Designing a minibinder for a DUF3090 family protein from Chloroflexota

Target sequence: MSAMDTPEHDYGRAVSIDAEAIGRPGQRRFRLLVRGDGRSACLWMEKQQLGAIGEWMTEVLERLDKDRPTPEPPEPPGDILEPFELDFRASQIGLGYAEDANLFAIQAFDSDLAIERESPSFRCFLNRGQCRFLSRKIAEVVAGGRPICPLCELPMEPEGHVCPKSNGHHLGAG

Starting binder sequence: MSKKLLIKFFSEFDALFIISVEVDEEEKEELEKEFKDKGIKIIVDEENDRVVYLILNFRKIKKDPEEVIERLFEFLERIER

The predicted pose of the binder on its target:
Amino acid sequence: MSAMDTPEHDYGRAVSIDAEAIGRPGQRRFRLLVRGDGRSACLWMEKQQLGAIGEWMTEVLERLDKDRPTPEPPEPPGDILEPFELDFRASQIGLGYAEDANLFAIQAFDSDLAIERESPSFRCFLNRGQCRFLSRKIAEVVAGGRPICPLCELPMEPEGHVCPKSNGHHLGAG
Amino acid sequence: MSKKLLIKFFSEFDALFIISVEVDEEEKEELEKEFKDKGIKIIVDEENDRVVYLILNFRKIKKDPEEVIERLFEFLERIER
Repeated sequence: MSAMDTPEHDYGRAVSIDAEAIGRPGQRRFRLLVRGDGRSACLWMEKQQLGAIGEWMTEVLERLDKDRPTPEPPEPPGDILEPFELDFRASQIGLGYAEDANLFAIQAFDSDLAIERESPSFRCFLNRGQCRFLSRKIAEVVAGGRPICPLCELPMEPEGHVCPKSNGHHLGAG
Repeated sequence: MSKKLLIKFFSEFDALFIISVEVDEEEKEELEKEFKDKGIKIIVDEENDRVVYLILNFRKIKKDPEEVIERLFEFLERIER
């Protein structure tokens, strides 16, 4: 997979990838955690940015899964611990799927200026299993930990869930 | 990131870009009016209504992507002055 521009910090194939929400309800901060070979990165972002990443990964994985009878299972992370080599707010974010390499790229920029950055501050690559875990984890984190309906991708309340894509059938705990 | 790099990235990859910008209400309305039908999703931050996220999804930009990206960056250059 040819790199676009050389990033300041290239983690290559991530060893582990995770997403977290930290803080009290209404005051949560959101981040991606990435472990490379011997180093860790913490990328802070807003809920809507993280949500858009998860939605995009889900869409790409669904298209790729149509060509496979048995998709790869989710690959959960190992520990991703401090100290972080990188700890910044990712105001601009790029993702790409490289078909030839069968890898997902994540690129992050630590500049608030949309139009002047020439190269990313951070890059890593994920396989499909890591992306499957990450997309599901993002959905849970953004929903405040509630399970996500597999049909409509809306959070399921503990009281029950009337799924708009199930034609009125109840799903989940009622 | 530069306009040229974004256009090249979209030509080579199934890609997503998320651009955050600070805008006032008039600029927010201009973004909606101009880009709503061009495949760029616009999300307002839940806690700071002066911040929007522009979601550029390769598969959602239906017409000339280079033209759409050029128009967007002209808008962004004006805002960032």

All structures and binding effects described here are computed predictions, not measurements.

1. With F to E at position 13, L to Q at 16 and E to R at 80, is the binder predicted to attach better than its parent, the starting design? Result: No, far less well. Binder F13 rests against target M4 and A98, while L16, in the first strand, lies on target W56 and L95 and pairs its backbone with L95. The polar replacements lose these contacts, R80 leaves target I115, and the binder shifts position. Removing nonpolar anchors probably contributes.

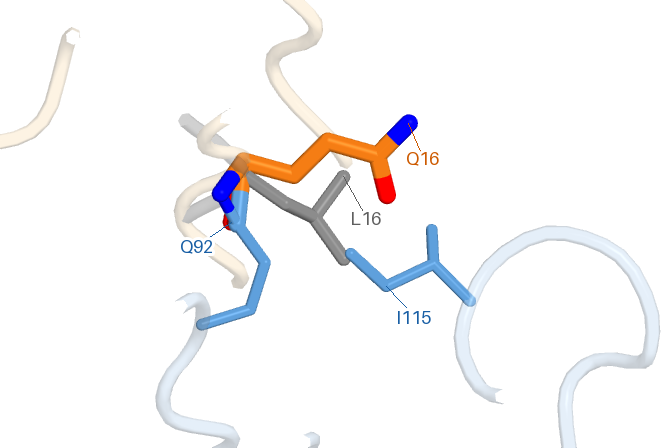
L to Q at 16 near target Q92 and I115, with the old binder laid onto the new pose (old side chain gray, new orange, target blue). Each close-up shows one of several predicted models, with close polar atoms joined by dashes; the text counts only contacts that most of the models share.

2. Which way does predicted binding move with S to K at position 2, L to F at 16 and I to S at 18? Result: Downward. Binder K2 loses the backbone hydrogen bond to target R117. F16 keeps the leucine's contacts and adds target A52 and I53. S18 still pairs with the backbone of target I93, but trades packing against target Q49 and A52 for a hydrogen bond to Q49. Serine may leave that site underfilled.

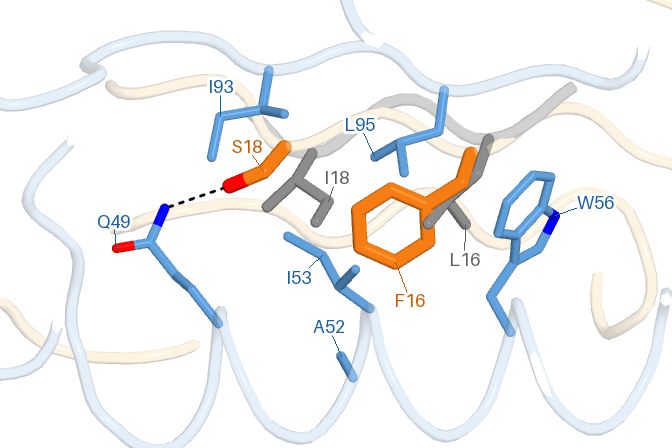
L to F at 16 and I to S at 18, with target Q49, A52, I53, W56, I93 and L95.

3. Is the variant with F to L at position 9, E to H at 46 and Y to F at 53 a predicted improvement? Result: No, it is on par, and the parent stays. In the binder's first helix, L9 loses the ring's contacts with target M4, L95 and G96. Binder H46 gives up a salt bridge to target K47 but still meets Q48. F53 covers target E46, Q48 and Q49 as tyrosine does, suggesting that the hydroxyl is dispensable.

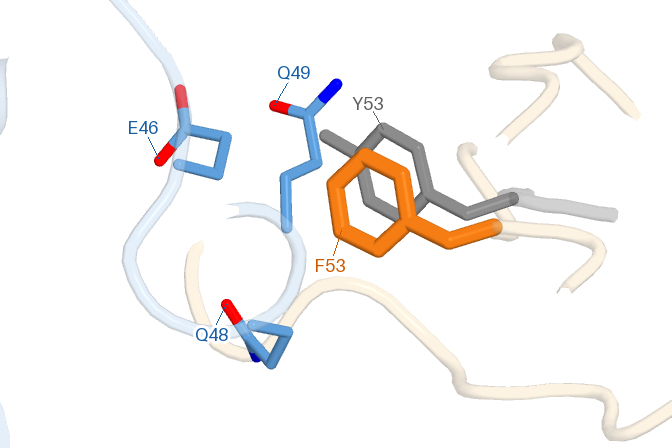
Y to F at 53, with target E46, Q48 and Q49.

4. Is it true that E to K at position 12, D to T at 45 and F to Y at 73 lower predicted binding? Result: Yes, they do. Binder T45 removes a negative charge beside target E46, which might seem helpful, but binder E47 now approaches that same acid. Y73, in the third helix, only grazes target I115, where phenylalanine packs, and K12 finds no lasting partner. Salt bridges to target K47 and E55 also disappear.

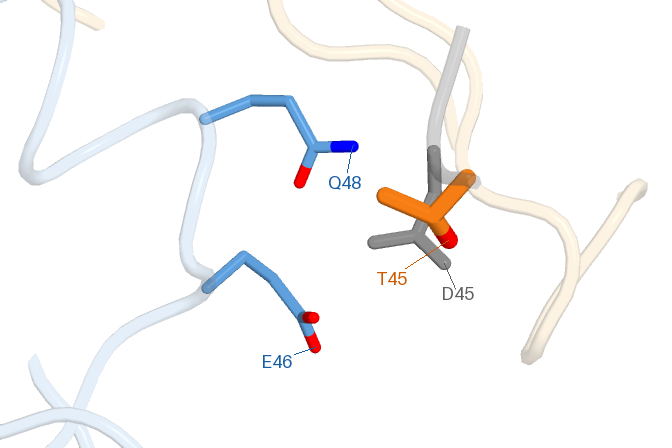
D to T at 45, with target E46 and Q48.

5. If M to Y at position 1, I to H at 18 and L to K at 76 are the only changes, does predicted binding stay the same? Result: No, it falls sharply. The variant cannot be placed reliably on the target, so its contacts are unknown. In the parent, binder M1 lies against target F109, I18 against Q49 and A52, and L76 against I115. Bulkier or more polar side chains may suit these sites poorly.

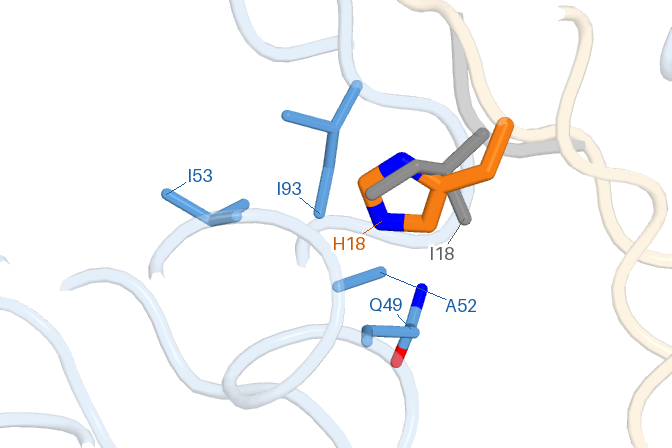
I to H at 18, laid onto the parent's pose, with target Q49, A52, I53 and I93.

6. After E to K at position 47, I to K at 55 and R to Q at 59, is the binder expected to attach better? Result: No, less well. Binder K47 hydrogen-bonds to the backbone of target R28, K55 forms a salt bridge with target E55, and Q59 removes a positive charge near target R63. However, binder K41 loses its own bridge to E55, so that pairing is merely exchanged. These contacts do not readily explain the decline.

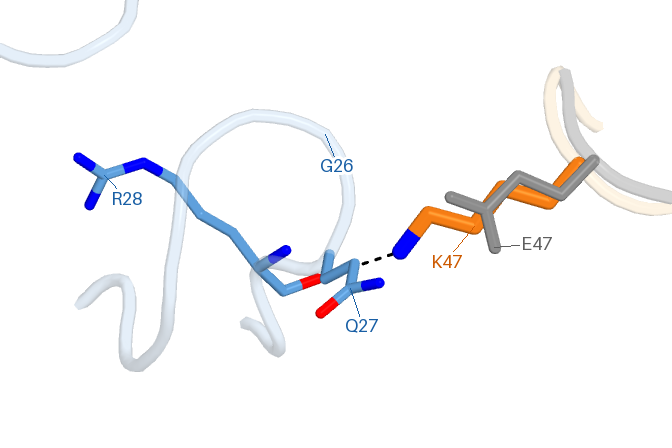
E to K at 47, with target G26, Q27 and R28.

7. In which direction do M to V at position 1, I to V at 18 and D to I at 45 take predicted binding? Result: Steeply downward. Binder V1 still reaches target F109, but its backbone bonds to Q92 instead of A114 and R117. V18 keeps its backbone pairing while leaving target A52. I45 packs against target E46 and Q48, and salt bridges to K47 and E55 vanish. All three new side chains are nonpolar, so that property alone seems insufficient.

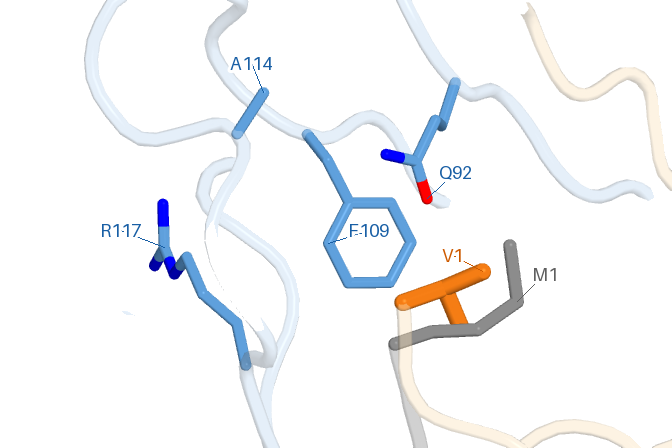
M to V at 1, with target Q92, F109, A114 and R117.

8. Do L to T at position 5, A to E at 15 and E to D at 47 improve on the parent in the prediction? Result: No, they are a step backward. Binder T5 swaps contact with target D5 for a hydrogen bond to E118, and D47 has no stable partner. Binder E15 reaches target W56 and forms a salt bridge with R63. Its neighbor D14 loses both its own bridge to R63 and its backbone bond to target Y97, suggesting that the new acid disturbs the strand pairing.

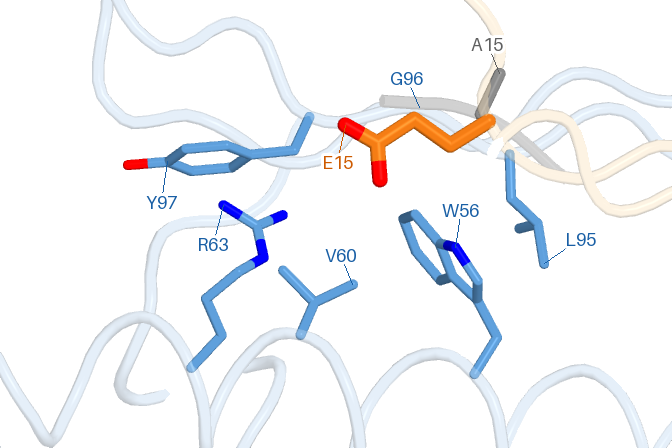
A to E at 15, with target W56, V60, R63, L95, G96 and Y97.

9. A colleague expects F to Q at position 9, L to M at 16 and I to Q at 18 to weaken binding; does the prediction agree? Result: Yes, and by a large margin. Binder Q9 loses the ring's contacts, and the pose moves. M16 retains target W56 and L95 and adds A52 and I53, while Q18 hydrogen-bonds to target Q49 instead of packing there. Because L9 loses the same contacts in a neutral variant, the strand mutations or glutamine's polarity are likelier causes.

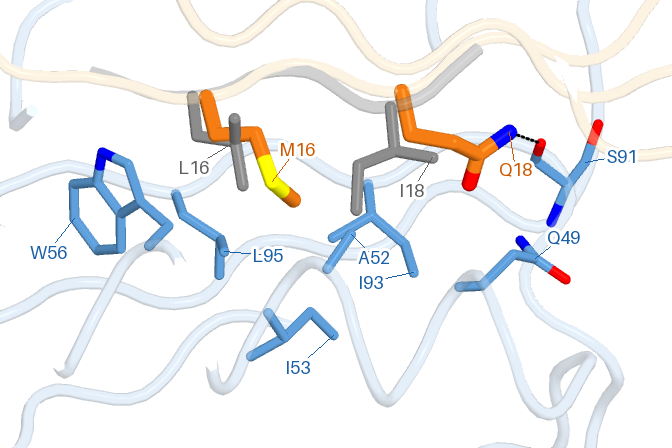
L to M at 16 and I to Q at 18, with target Q49, A52, I53, W56, S91, I93 and L95.

10. Does predicted binding remain the same with F to V at position 9, A to V at 15 and V to K at 44? Result: No, it decreases. Binder V9 no longer reaches target M4, L95 or G96. V15 only brushes target W56, L95 and G96, and K44 only brushes Q48, just like the residues they replace. The lost contacts resemble those in neutral variant 3, so they leave the decrease unexplained.

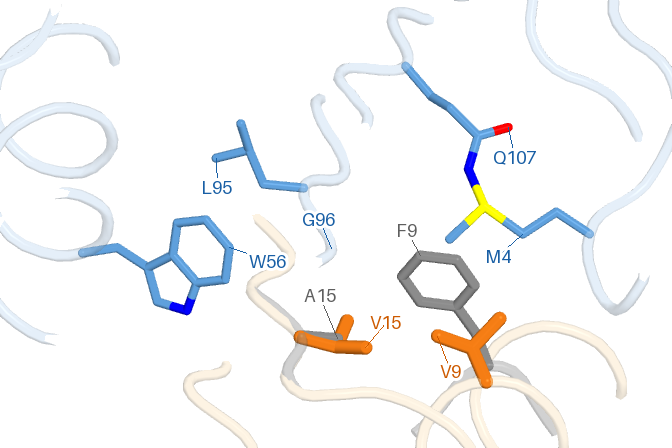
F to V at 9 and A to V at 15, with target M4, W56, L95, G96 and Q107.

11. With L to A at position 5, F to Y at 13 and E to R at 22, is the binder predicted to attach better? Result: Yes, it attaches better, and this variant becomes the parent. Binder Y13 leaves target M4, keeps A98 and spreads across G96, Y97 and A105. The small A5 leaves target D5, while binder S2 gains contact with E116 and a hydrogen bond to E118. Position 22 stays off the interface. Broader aromatic packing on the target's sheet plausibly helps, though no mutation is tested alone.

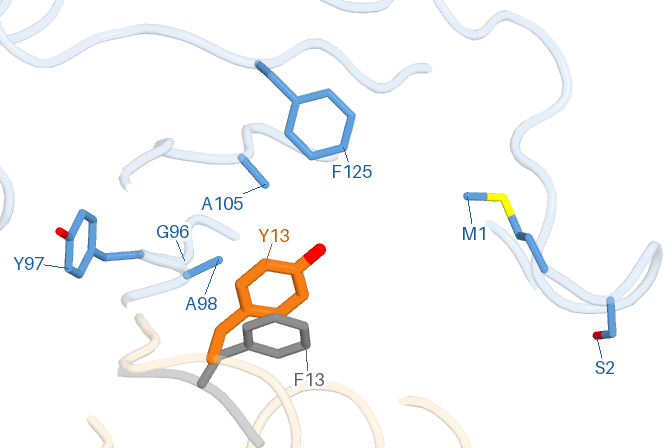
F to Y at 13, with target M1, S2, G96, Y97, A98, A105 and F125.

12. Where does predicted binding go with S to N at position 2, K to L at 8 and D to N at 14? Result: Downward. Binder N2 loses serine's contacts with target E116, R117 and E118. L8 cannot keep the salt bridge that K8 makes with target D5 in this parent. Uncharged N14 loses the bridge to target R63 and the backbone bond to Y97, although binder Y13 picks up a backbone bond there. The missing charge pairs are a reasonable explanation.

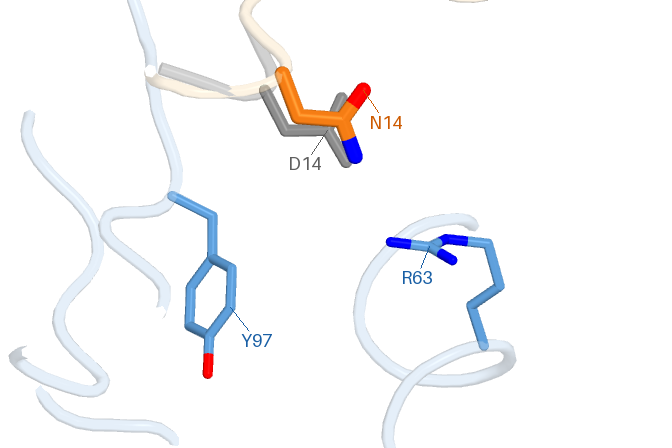
D to N at 14, with target R63 and Y97.

13. Is the variant with F to V at position 17, D to N at 45 and I to L at 55 a predicted improvement? Result: Yes, and it becomes the parent. Binder N45 removes the like charge beside target E46, and L55, in the third strand, settles against target A52, which isoleucine only skims. V17 gives up most of the ring's contact with target Q92, I93, G94 and F109, while binder M1 regains its backbone bond to target A114. Less repulsion and a closer fit may outweigh the lost packing.

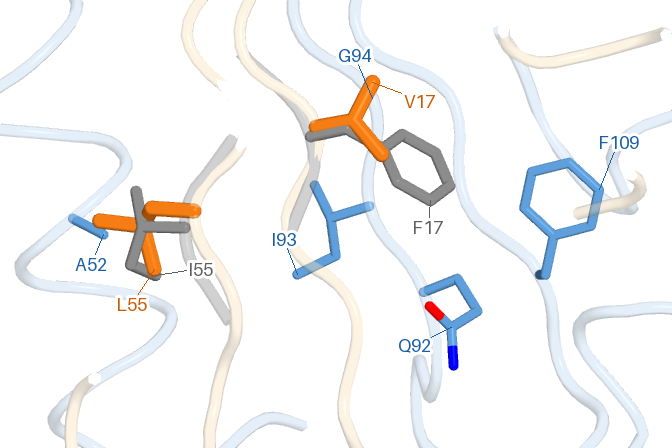
F to V at 17 and I to L at 55, with target A52, Q92, I93, G94 and F109.

14. Is it true that L to F at position 16, E to P at 46 and Y to K at 53 give poorer predicted binding? Result: Yes, it is poorer. Binder F16 reaches target A52, but L55 loses it, perhaps through crowding. P46 drops both the salt bridge to target K47 and contact with Q48. K53 pairs with target E46 but also leaves Q48. Since neutral variant 3 lacks the K47 bridge too, uncovering Q48 may matter more.

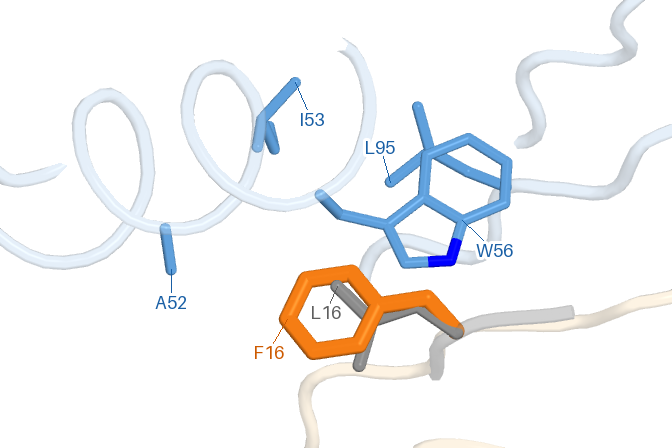
L to F at 16, with target A52, I53, W56 and L95.

15. If only Y to A at position 13, D to E at 14 and E to R at 47 differ from the parent, is predicted binding unchanged? Result: No, it decreases. Binder E14 preserves the bonds to target R63 and Y97 and adds contact with V60. R47 hydrogen-bonds to the backbone of target G26 and R28. A13, however, loses all of tyrosine's packing, and binder K8 loses its bridge to target D5. The missing ring is a likely cause, consistent with variant 1.

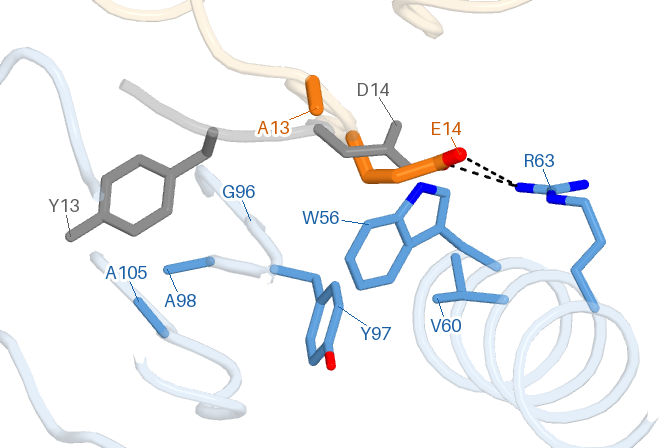
D to E at 14 and Y to A at 13, with target W56, V60, R63, G96, Y97, A98 and A105.

16. After V to E at position 44, E to Y at 46 and Y to N at 53, is the binder expected to attach better? Result: No, less well. Binder E44 remains peripheral, and Y46 loses the bridge to target K47 and only grazes Q48. N53 offers a hydrogen bond to target E46 in place of a ring spanning E46, Q48 and Q49. Backbone bonds to target A114 and R117 also go. Again, a polar contact seems a poor substitute for aromatic packing.

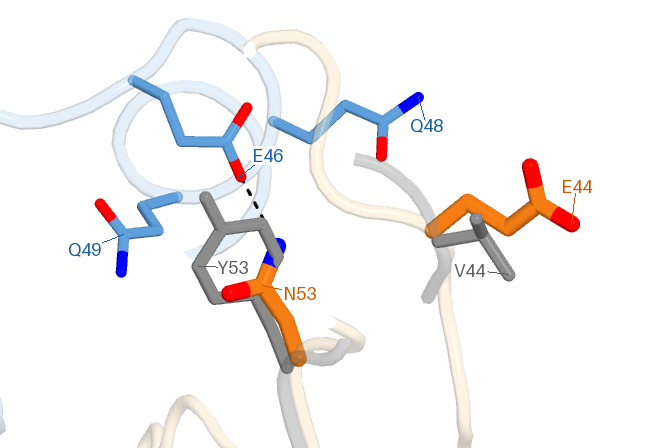
Y to N at 53 and V to E at 44, with target E46, Q48 and Q49.

The best design by prediction is variant 13, which carries A5, Y13, V17, R22, N45 and L55 and has a confidently modeled interface.

Final binder sequence: MSKKALIKFFSEYDALVIISVRVDEEEKEELEKEFKDKGIKIIVNEENDRVVYLLLNFRKIKKDPEEVIERLFEFLERIER

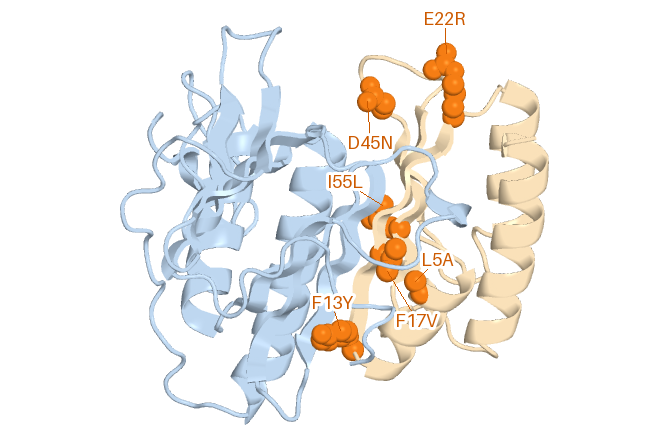
The final complex, with the target pale blue, the binder pale orange and the side chains that differ from the start as orange spheres.

The predictions favor a binder strand that pairs with the target's backbone at I93, L95 and Y97. Along it, they favor an acid at binder position 14 facing target R63, leucine at 16 against W56 and L95, and isoleucine at 18 beside I93. They also favor an aromatic ring at binder 13 over target G96 to A98 and A105, and another at 53 over target E46, Q48 and Q49.

Around this core, the best design places binder M1 on target F109, S2 by R117 and E118, K8 by D5, neutral N45 near E46, L55 on A52 and F73 on I115. Binder F9 lies on the target's sheet, though leucine appears tolerable there. The predictions argue against polar residues at binder 18, a second acid at 15, and giving up the ring at 13 or 53, even for a new hydrogen bond or salt bridge. Because every variant combines mutations, each of these preferences is an inference.